The target was a DUF2267 domain-containing protein from Oxalobacteraceae. Its binding site combined the faces of several helices with neighbouring loops, and the binder was a helical miniprotein of 66 residues.

Target sequence: MQMLNTRFFEAIASAVDLDDPAEQFLAQRFMIEAIGRVTSQLPEVAKSAAAVAKRFITGAATAEEVIAERVRLWRAIEGRDQSDKPDVLKIRTAICILHPMDIANSAETLEYFFMFWQQAGLAQAELEAAIQNKYGI

Starting binder sequence: MKIPFKELIKLAKEAYREGNESSVEYKKFLKKVDISEEKFQLLKNSVENTLSLFYPPDIVEKLLSQ

Here is the predicted structure of the unmutated complex.
Amino acid sequence: MQMLNTRFFEAIASAVDLDDPAEQFLAQRFMIEAIGRVTSQLPEVAKSAAAVAKRFITGAATAEEVIAERVRLWRAIEGRDQSDKPDVLKIRTAICILHPMDIANSAETLEYFFMFWQQAGLAQAELEAAIQNKYGI
Amino acid sequence: MKIPFKELIKLAKEAYREGNESSVEYKKFLKKVDISEEKFQLLKNSVENTLSLFYPPDIVEKLLSQ
């Protein structure tokens, strides 16, 4: 059975060239918006992730601050990063937005972001609203 | 520039290895792949940061040191 978020990823990947840097930039902003919509559902350690990422893309935070935030989240799940527990999966979802550059292969990141979101049980309606806002799907 | 993720990892591993051995081998590598040092450092950093979205820091270091 195909998961709903797999179908959203496939629809985006069919509609846009995710190897295009402009589309990677848009995908990054999409994921930041989505996490921002569900910050209240994140473990306390991850509640600042969207704000740090947003400050980075607007020039108010440094690449080093993004990296430090990502390392902090990895440390919070050290030794259990492969767990299927919702807290771990929510932290893994938040980690997906903590890239300090816009030159990256975002197709794999976006695919994992959709998968972690669904498995973590984050609010599907908020994800779908962000998809509609950025991609019109 | 379109580079498959697998090829990006290979390039980053080769750059990591060449940078650790000598500046002569590193410059030879840059000429071989026909890329400026500035663009290459951006690519290397991009791969390291992309891997760091999927793997913890110690695993990323291990992957790039092979």

All structures and binding effects described here were predicted by computation, not measured in a laboratory.

At the start, the binder's third helix made most of the contacts. Its L42 and N45 lay against target M101, while its N49, T50 and S52 hydrogen-bonded to target R70, H99 and W74, respectively. Binder L53 nestled among target C96, H99 and T109, and binder F54 met target E108, T109 and Y112. Just beyond the helix, binder P56 and P57 rested on target W74. Each variant was made from, and compared with, the best design up to that point, called the parent sequence.

The first variant was F5→K/S46→Y/I59→E. Binder F5, in the first helix, had leaned on target N105; binder S46, in the third, had grazed the target loop around H99 and I103; and binder I59, in the fourth, had no steady partner. Given these mutations, the binder was likely to bind far worse. No reliable bound arrangement emerged. Tyrosine may have crowded the loop, but its effect could not be separated from those of the new charges.

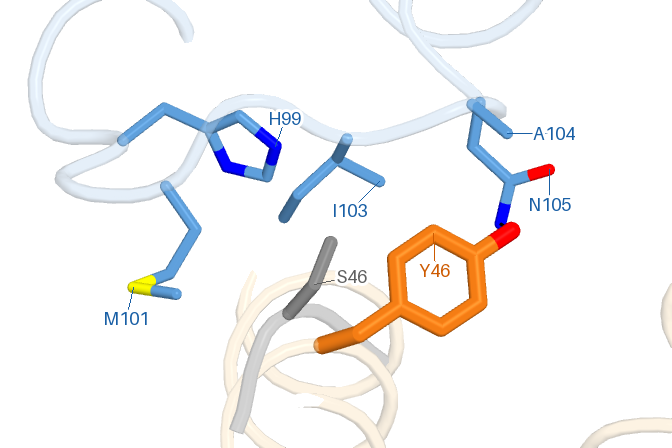
S46→Y beside target H99, M101, I103 and A104, with the old side chain in gray, the new one in orange and target residues in blue. In every panel, a dashed line is a polar contact in that particular model; the discussion ignores those that don't recur across predictions.

T50→K replaced the third-helix threonine that hydrogen-bonded to target H99. Put simply, the binder was predicted to stick far less tightly. It could not be placed with confidence, which suggested that a long, charged side chain was a poor substitute for a hydroxyl held near the helix.

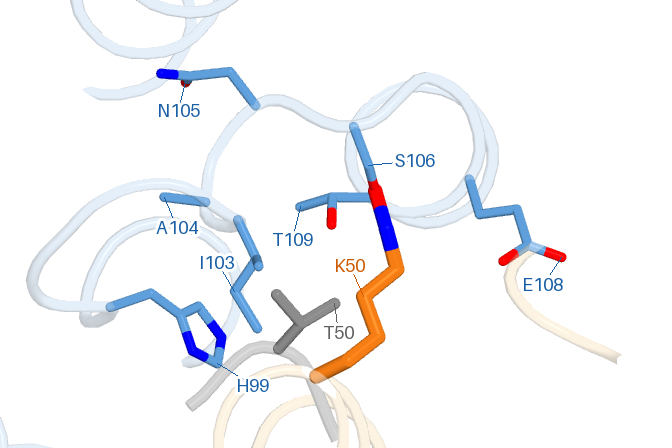
T50→K among target H99, I103, N105, E108 and T109.

I3→V shortened a side chain in the binder's opening loop that had no lasting contact with the target. The mutation was predicted to be about neutral for binding. Valine found no partner either, and it was not kept.

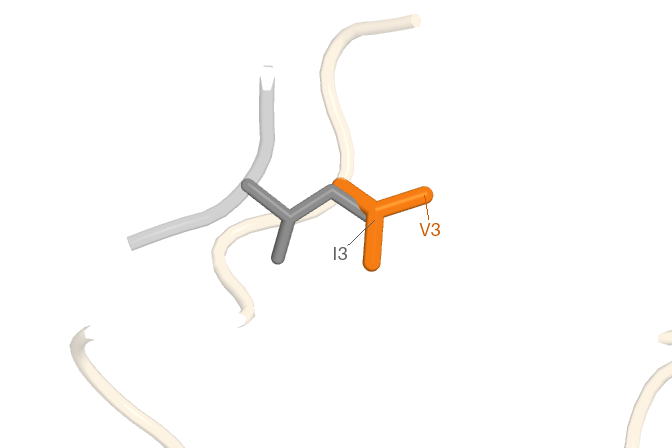
I3→V, with no target residue near enough to be drawn.

F5→N put a small amide in place of the ring lying against target N105. With this mutation, the binder was expected to bind much as before, and the parent sequence stood. The asparagine hydrogen-bonded to target E108, while a salt bridge between binder K2 and target D17 disappeared. Gains and losses may have cancelled.

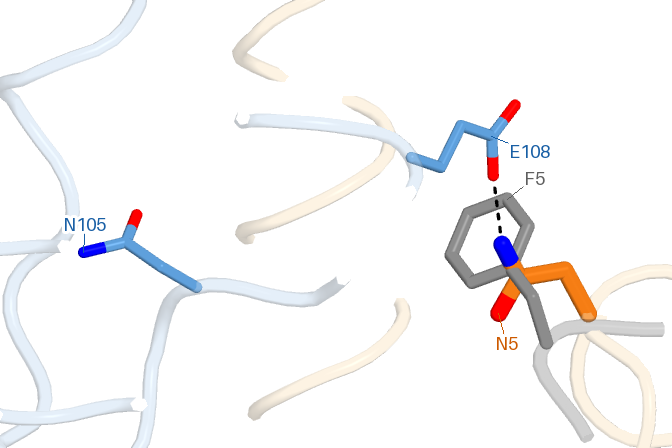
F5→N with target N105 and E108.

P56→M changed the loop proline that rested on target W74. In plain terms, the modelled binder held on far less tightly. No dependable complex was found. Proline restricts the backbone and offers a compact ring to aromatic surfaces, and flexible methionine probably replaced neither function.

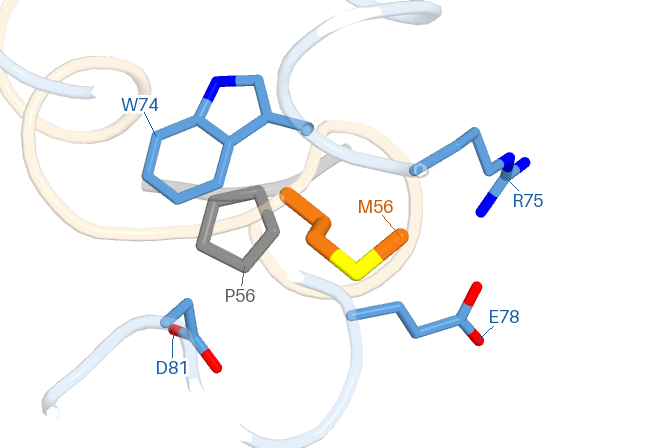
P56→M near target W74, R75, E78 and D81.

M1→Y altered the binder's first residue, which had no regular partner on the target. The computed effect on binding was roughly neutral. The tyrosine only brushed target P21, apparently too lightly to matter, and was not retained.

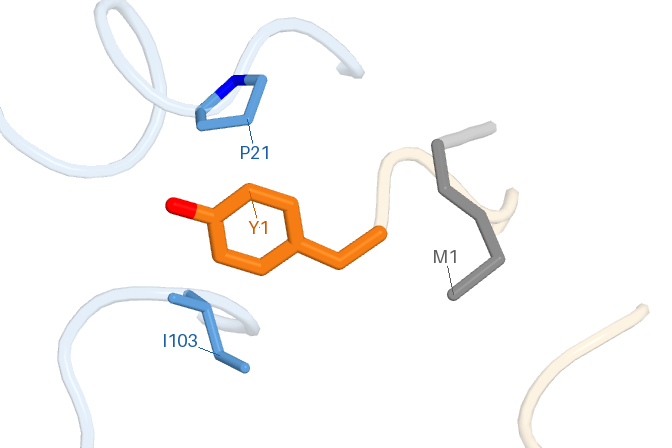
M1→Y with target P21 and I103.

K27→Y/L42→F/T50→N combined a second-helix position lacking steady contacts with two in the third helix, where L42 had touched target M101 and T50 had bonded to target H99. Given these mutations, the binder was likely to bind far better, and this variant became the parent sequence. The binder shifted on the target. Its N50 kept a hydrogen bond to target H99 and reached the backbone of target I103 and N105. Binder F42 now lay against target I103, joined by I9, K13 and Y16 of the binder's first helix, while binder Y27 had no steady contact. Binder K2 lost its salt bridge, and binder F54 left target T109.

An amide can both donate and accept hydrogen bonds, which suits an exposed loop backbone, and covering an isoleucine buries nonpolar surface. Both plausibly helped, although none of the three mutations was tested alone.

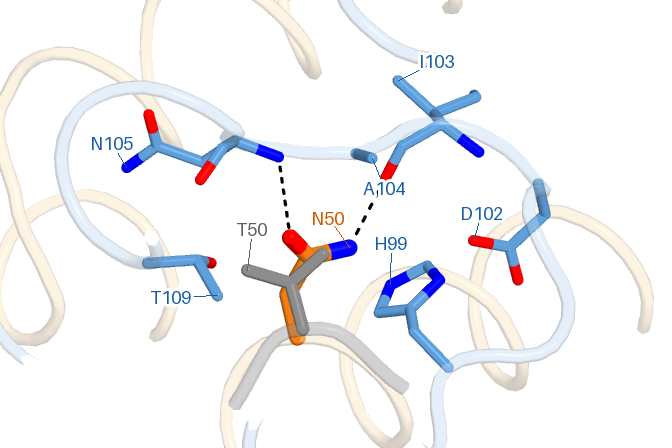
T50→N beside target H99, D102, I103, A104 and N105.

N49→I/N50→L/Y55→L introduced three aliphatic side chains. Binder N49 had hydrogen-bonded to target R70 and D102, binder N50 to target H99, I103 and N105, and the binder's loop residue Y55 had skimmed target W74. Simply put, predicted binding became far weaker. The binder had no clear placement, perhaps because hydrocarbon side chains could not replace the asparagines' hydrogen bonds.

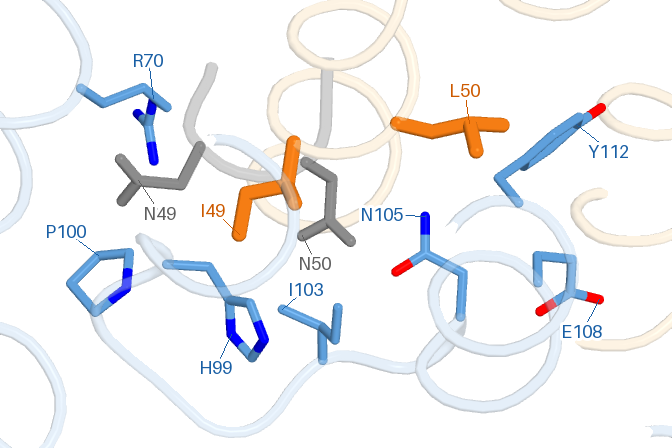
N49→I/N50→L with target R70, H99, P100, I103 and N105.

S52→Y enlarged a third-helix serine that sat against target R70 and shared a backbone hydrogen bond with target W74. The mutation was predicted to be strongly unfavorable. Tyrosine lay on target R70 and H99, the bond to W74 was gone, and the binder moved. Its Y16 slid from target I103 and N105 to A104, and its K13 replaced its R17 in a salt bridge with target D19. The ring seemingly needed more room than the parent arrangement allowed.

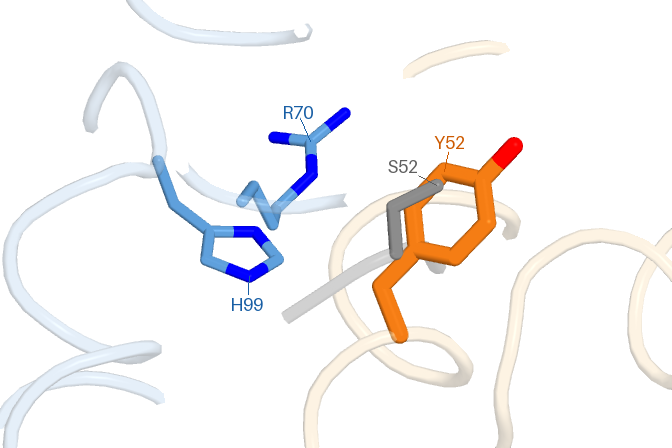
S52→Y with target R70 and H99.

P56→Y put an aromatic ring in the binder's loop, where proline now touched target D81 as well as W74. With this mutation, the binder was expected to bind far worse. No convincing complex formed, so any attraction between the aromatic rings apparently failed to make up for the proline.

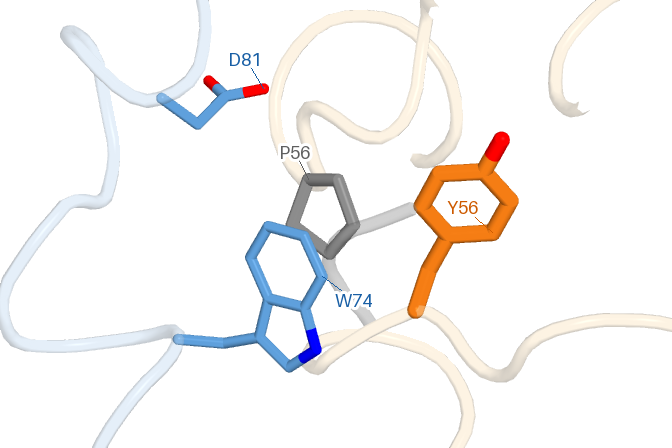
P56→Y beside target W74 and D81.

N49→F/S52→Q/L53→G changed the third helix where N49 had bonded to target R70 and D102, S52 had met target R70 and W74, and L53 had fitted among target C96, H99 and T109. In short, the binder was predicted to stick far less tightly. Its position became uncertain. Glycine removed a nonpolar anchor and may have loosened the helix, but the two enlarged side chains could equally have been responsible.

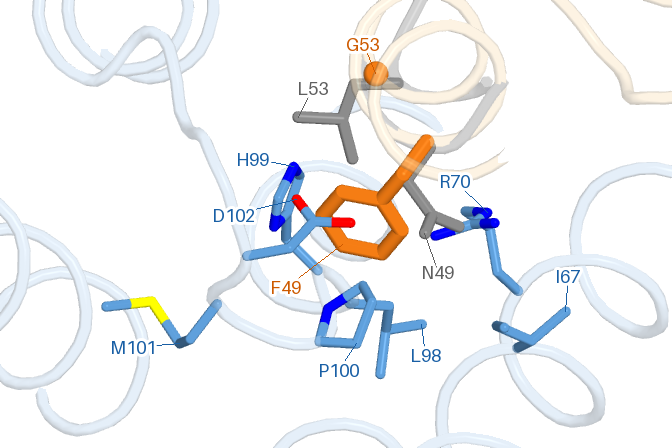
N49→F/L53→G laid onto the parent's pose, near target I67, R70, H99, P100 and D102.

N50→M exchanged the amide bonded to target H99, I103 and N105 for a longer, nonpolar chain. This was computed to be highly unfavorable for binding. Methionine lay against target E108 and Y112 instead, and the binder shifted, drawing its K13 and Y16 off target I103. Together with the lysine and leucine variants, this suggested that the position needed a short, neutral hydrogen-bonding group.

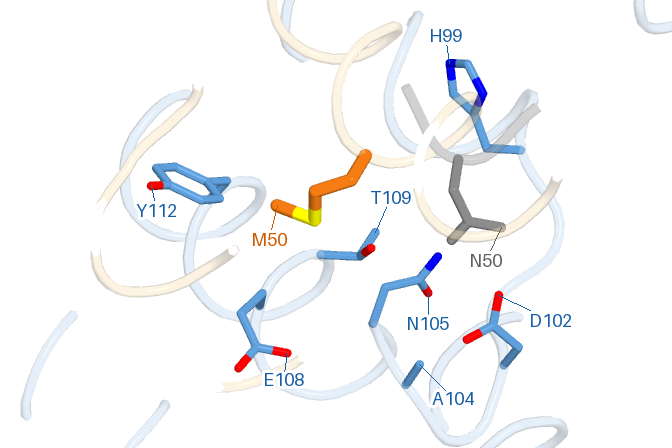
N50→M among target H99, N105, E108 and Y112.

S46→L/L53→E/P57→G altered a serine touching target I103, the leucine seated by target C96, H99 and T109, and the fourth-helix proline lying on target V71 and W74. Given these mutations, the binder was likely to bind far worse. No trustworthy arrangement was obtained. Burying a charge in the leucine's place was one plausible cost, alongside crowding at binder position 46 and loss of the proline ring.

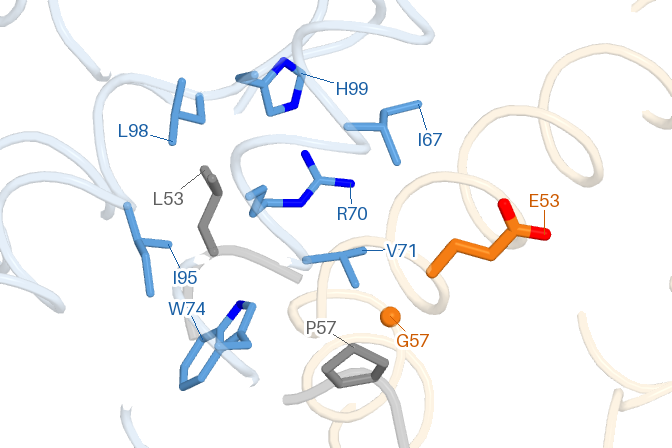
L53→E/P57→G superimposed on the parent's pose, with target R70, V71, W74, I95 and H99.

P56→W placed the largest side chain where proline had met target W74 and D81. Put simply, the predicted grip was far looser. The binder found no well-defined position, and either the added bulk or the freer backbone might have been the cause.

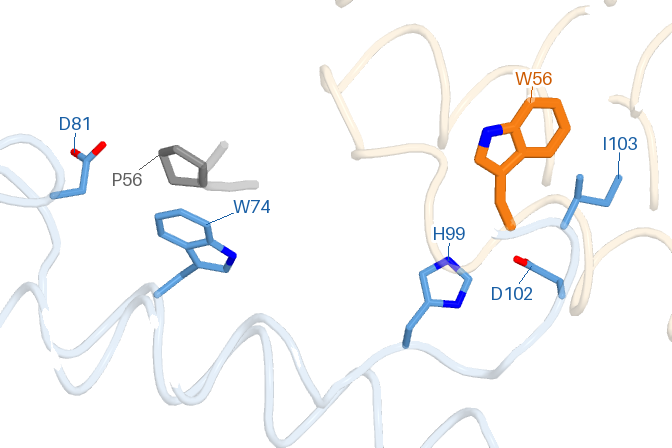
P56→W laid onto the parent's pose, with target W74, D81 and H99.

P56→L offered the same target residues, W74 and D81, a branched aliphatic side chain instead of proline. The mutation was predicted to be very unfavorable. Again no reliable complex emerged, which implied that hydrophobicity could not stand in for proline's shape and rigidity.

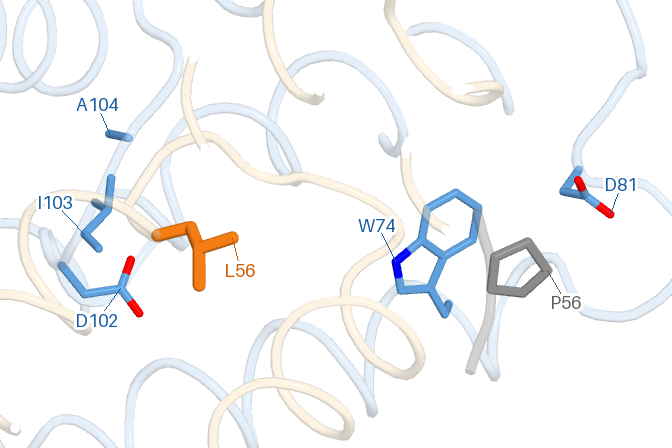
P56→L superimposed on the parent's pose, with target W74, D81 and D102.

Y55→M replaced the loop tyrosine that only skimmed target W74. With this mutation, the binder was expected to bind better, and the variant became the parent sequence. Methionine touched the tryptophan just as lightly, while binder N49 lost its contact with target H99 and binder N50 its bond to the backbone of target I103. These contacts did not explain the gain.

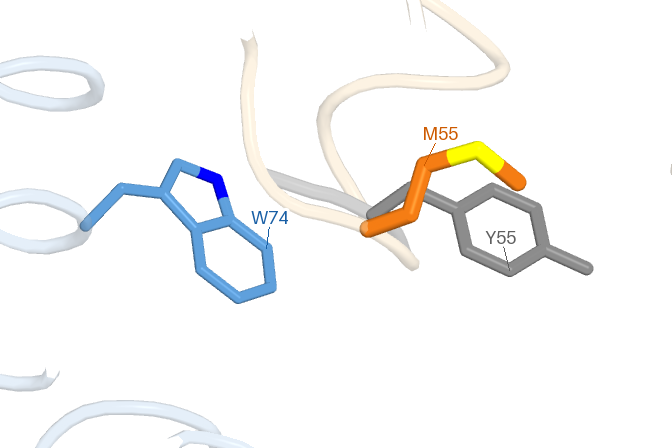
Y55→M beside target W74.

R17→Y/N49→Y/P57→M replaced a first-helix arginine paired with target D19, the asparagine bonded to target R70 and D102, and a proline resting on target W74. In plain terms, the modelled binder stuck far less tightly. It could not be positioned reliably. Loss of the salt bridge, the amide or the proline ring might each have contributed.

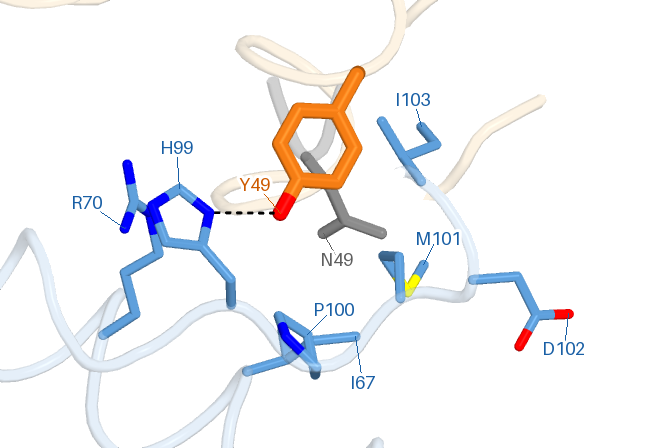
N49→Y among target R70, H99, P100 and D102.

The best design overall carried K27→Y/L42→F/T50→N/Y55→M. It was predicted to bind far better than the starting binder, with a confidently modelled interface.

Final binder sequence: MKIPFKELIKLAKEAYREGNESSVEYYKFLKKVDISEEKFQFLKNSVENNLSLFMPPDIVEKLLSQ

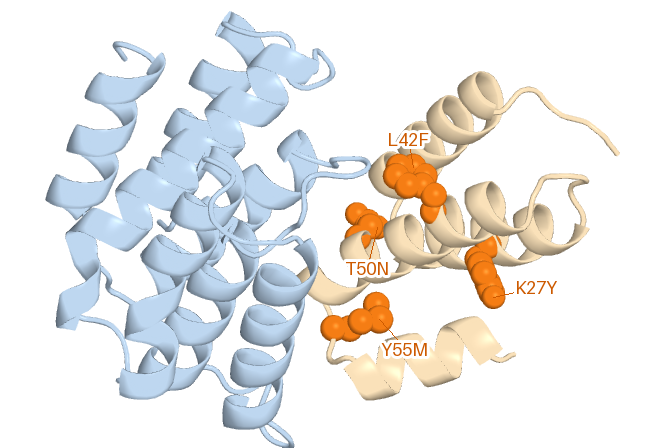
The whole final complex, with the target in pale blue, the binder in pale orange and the side chains that differ from the start as orange spheres.

The predictions favored a binder that met the target's loop with both nonpolar cover and short polar groups. Binder I9, K13, Y16, F42 and S46 surrounded target I103. Asparagine at binder position 49 bonded to target R70 and D102, and asparagine at 50 to target N105. Further along, hydrophobic binder L53 sat among target I95, C96, H99 and T109, and aromatic binder F54 lay on target E108 and Y112, with a backbone hydrogen bond to target R92. A small serine at binder position 52 and prolines at 56 and 57 engaged target W74, and binder R17 paired with target D19. Methionine was preferred to tyrosine at binder position 55, while the single mutations at 1, 3 and 5 made little difference.

The predictions argued most directly against replacing binder P56 with a larger hydrophobic residue, putting a long charged or nonpolar chain at position 50, or adding a bulky ring at 52. They also disfavored giving up binder N49, L53 or P57, although that evidence came only from combined mutations.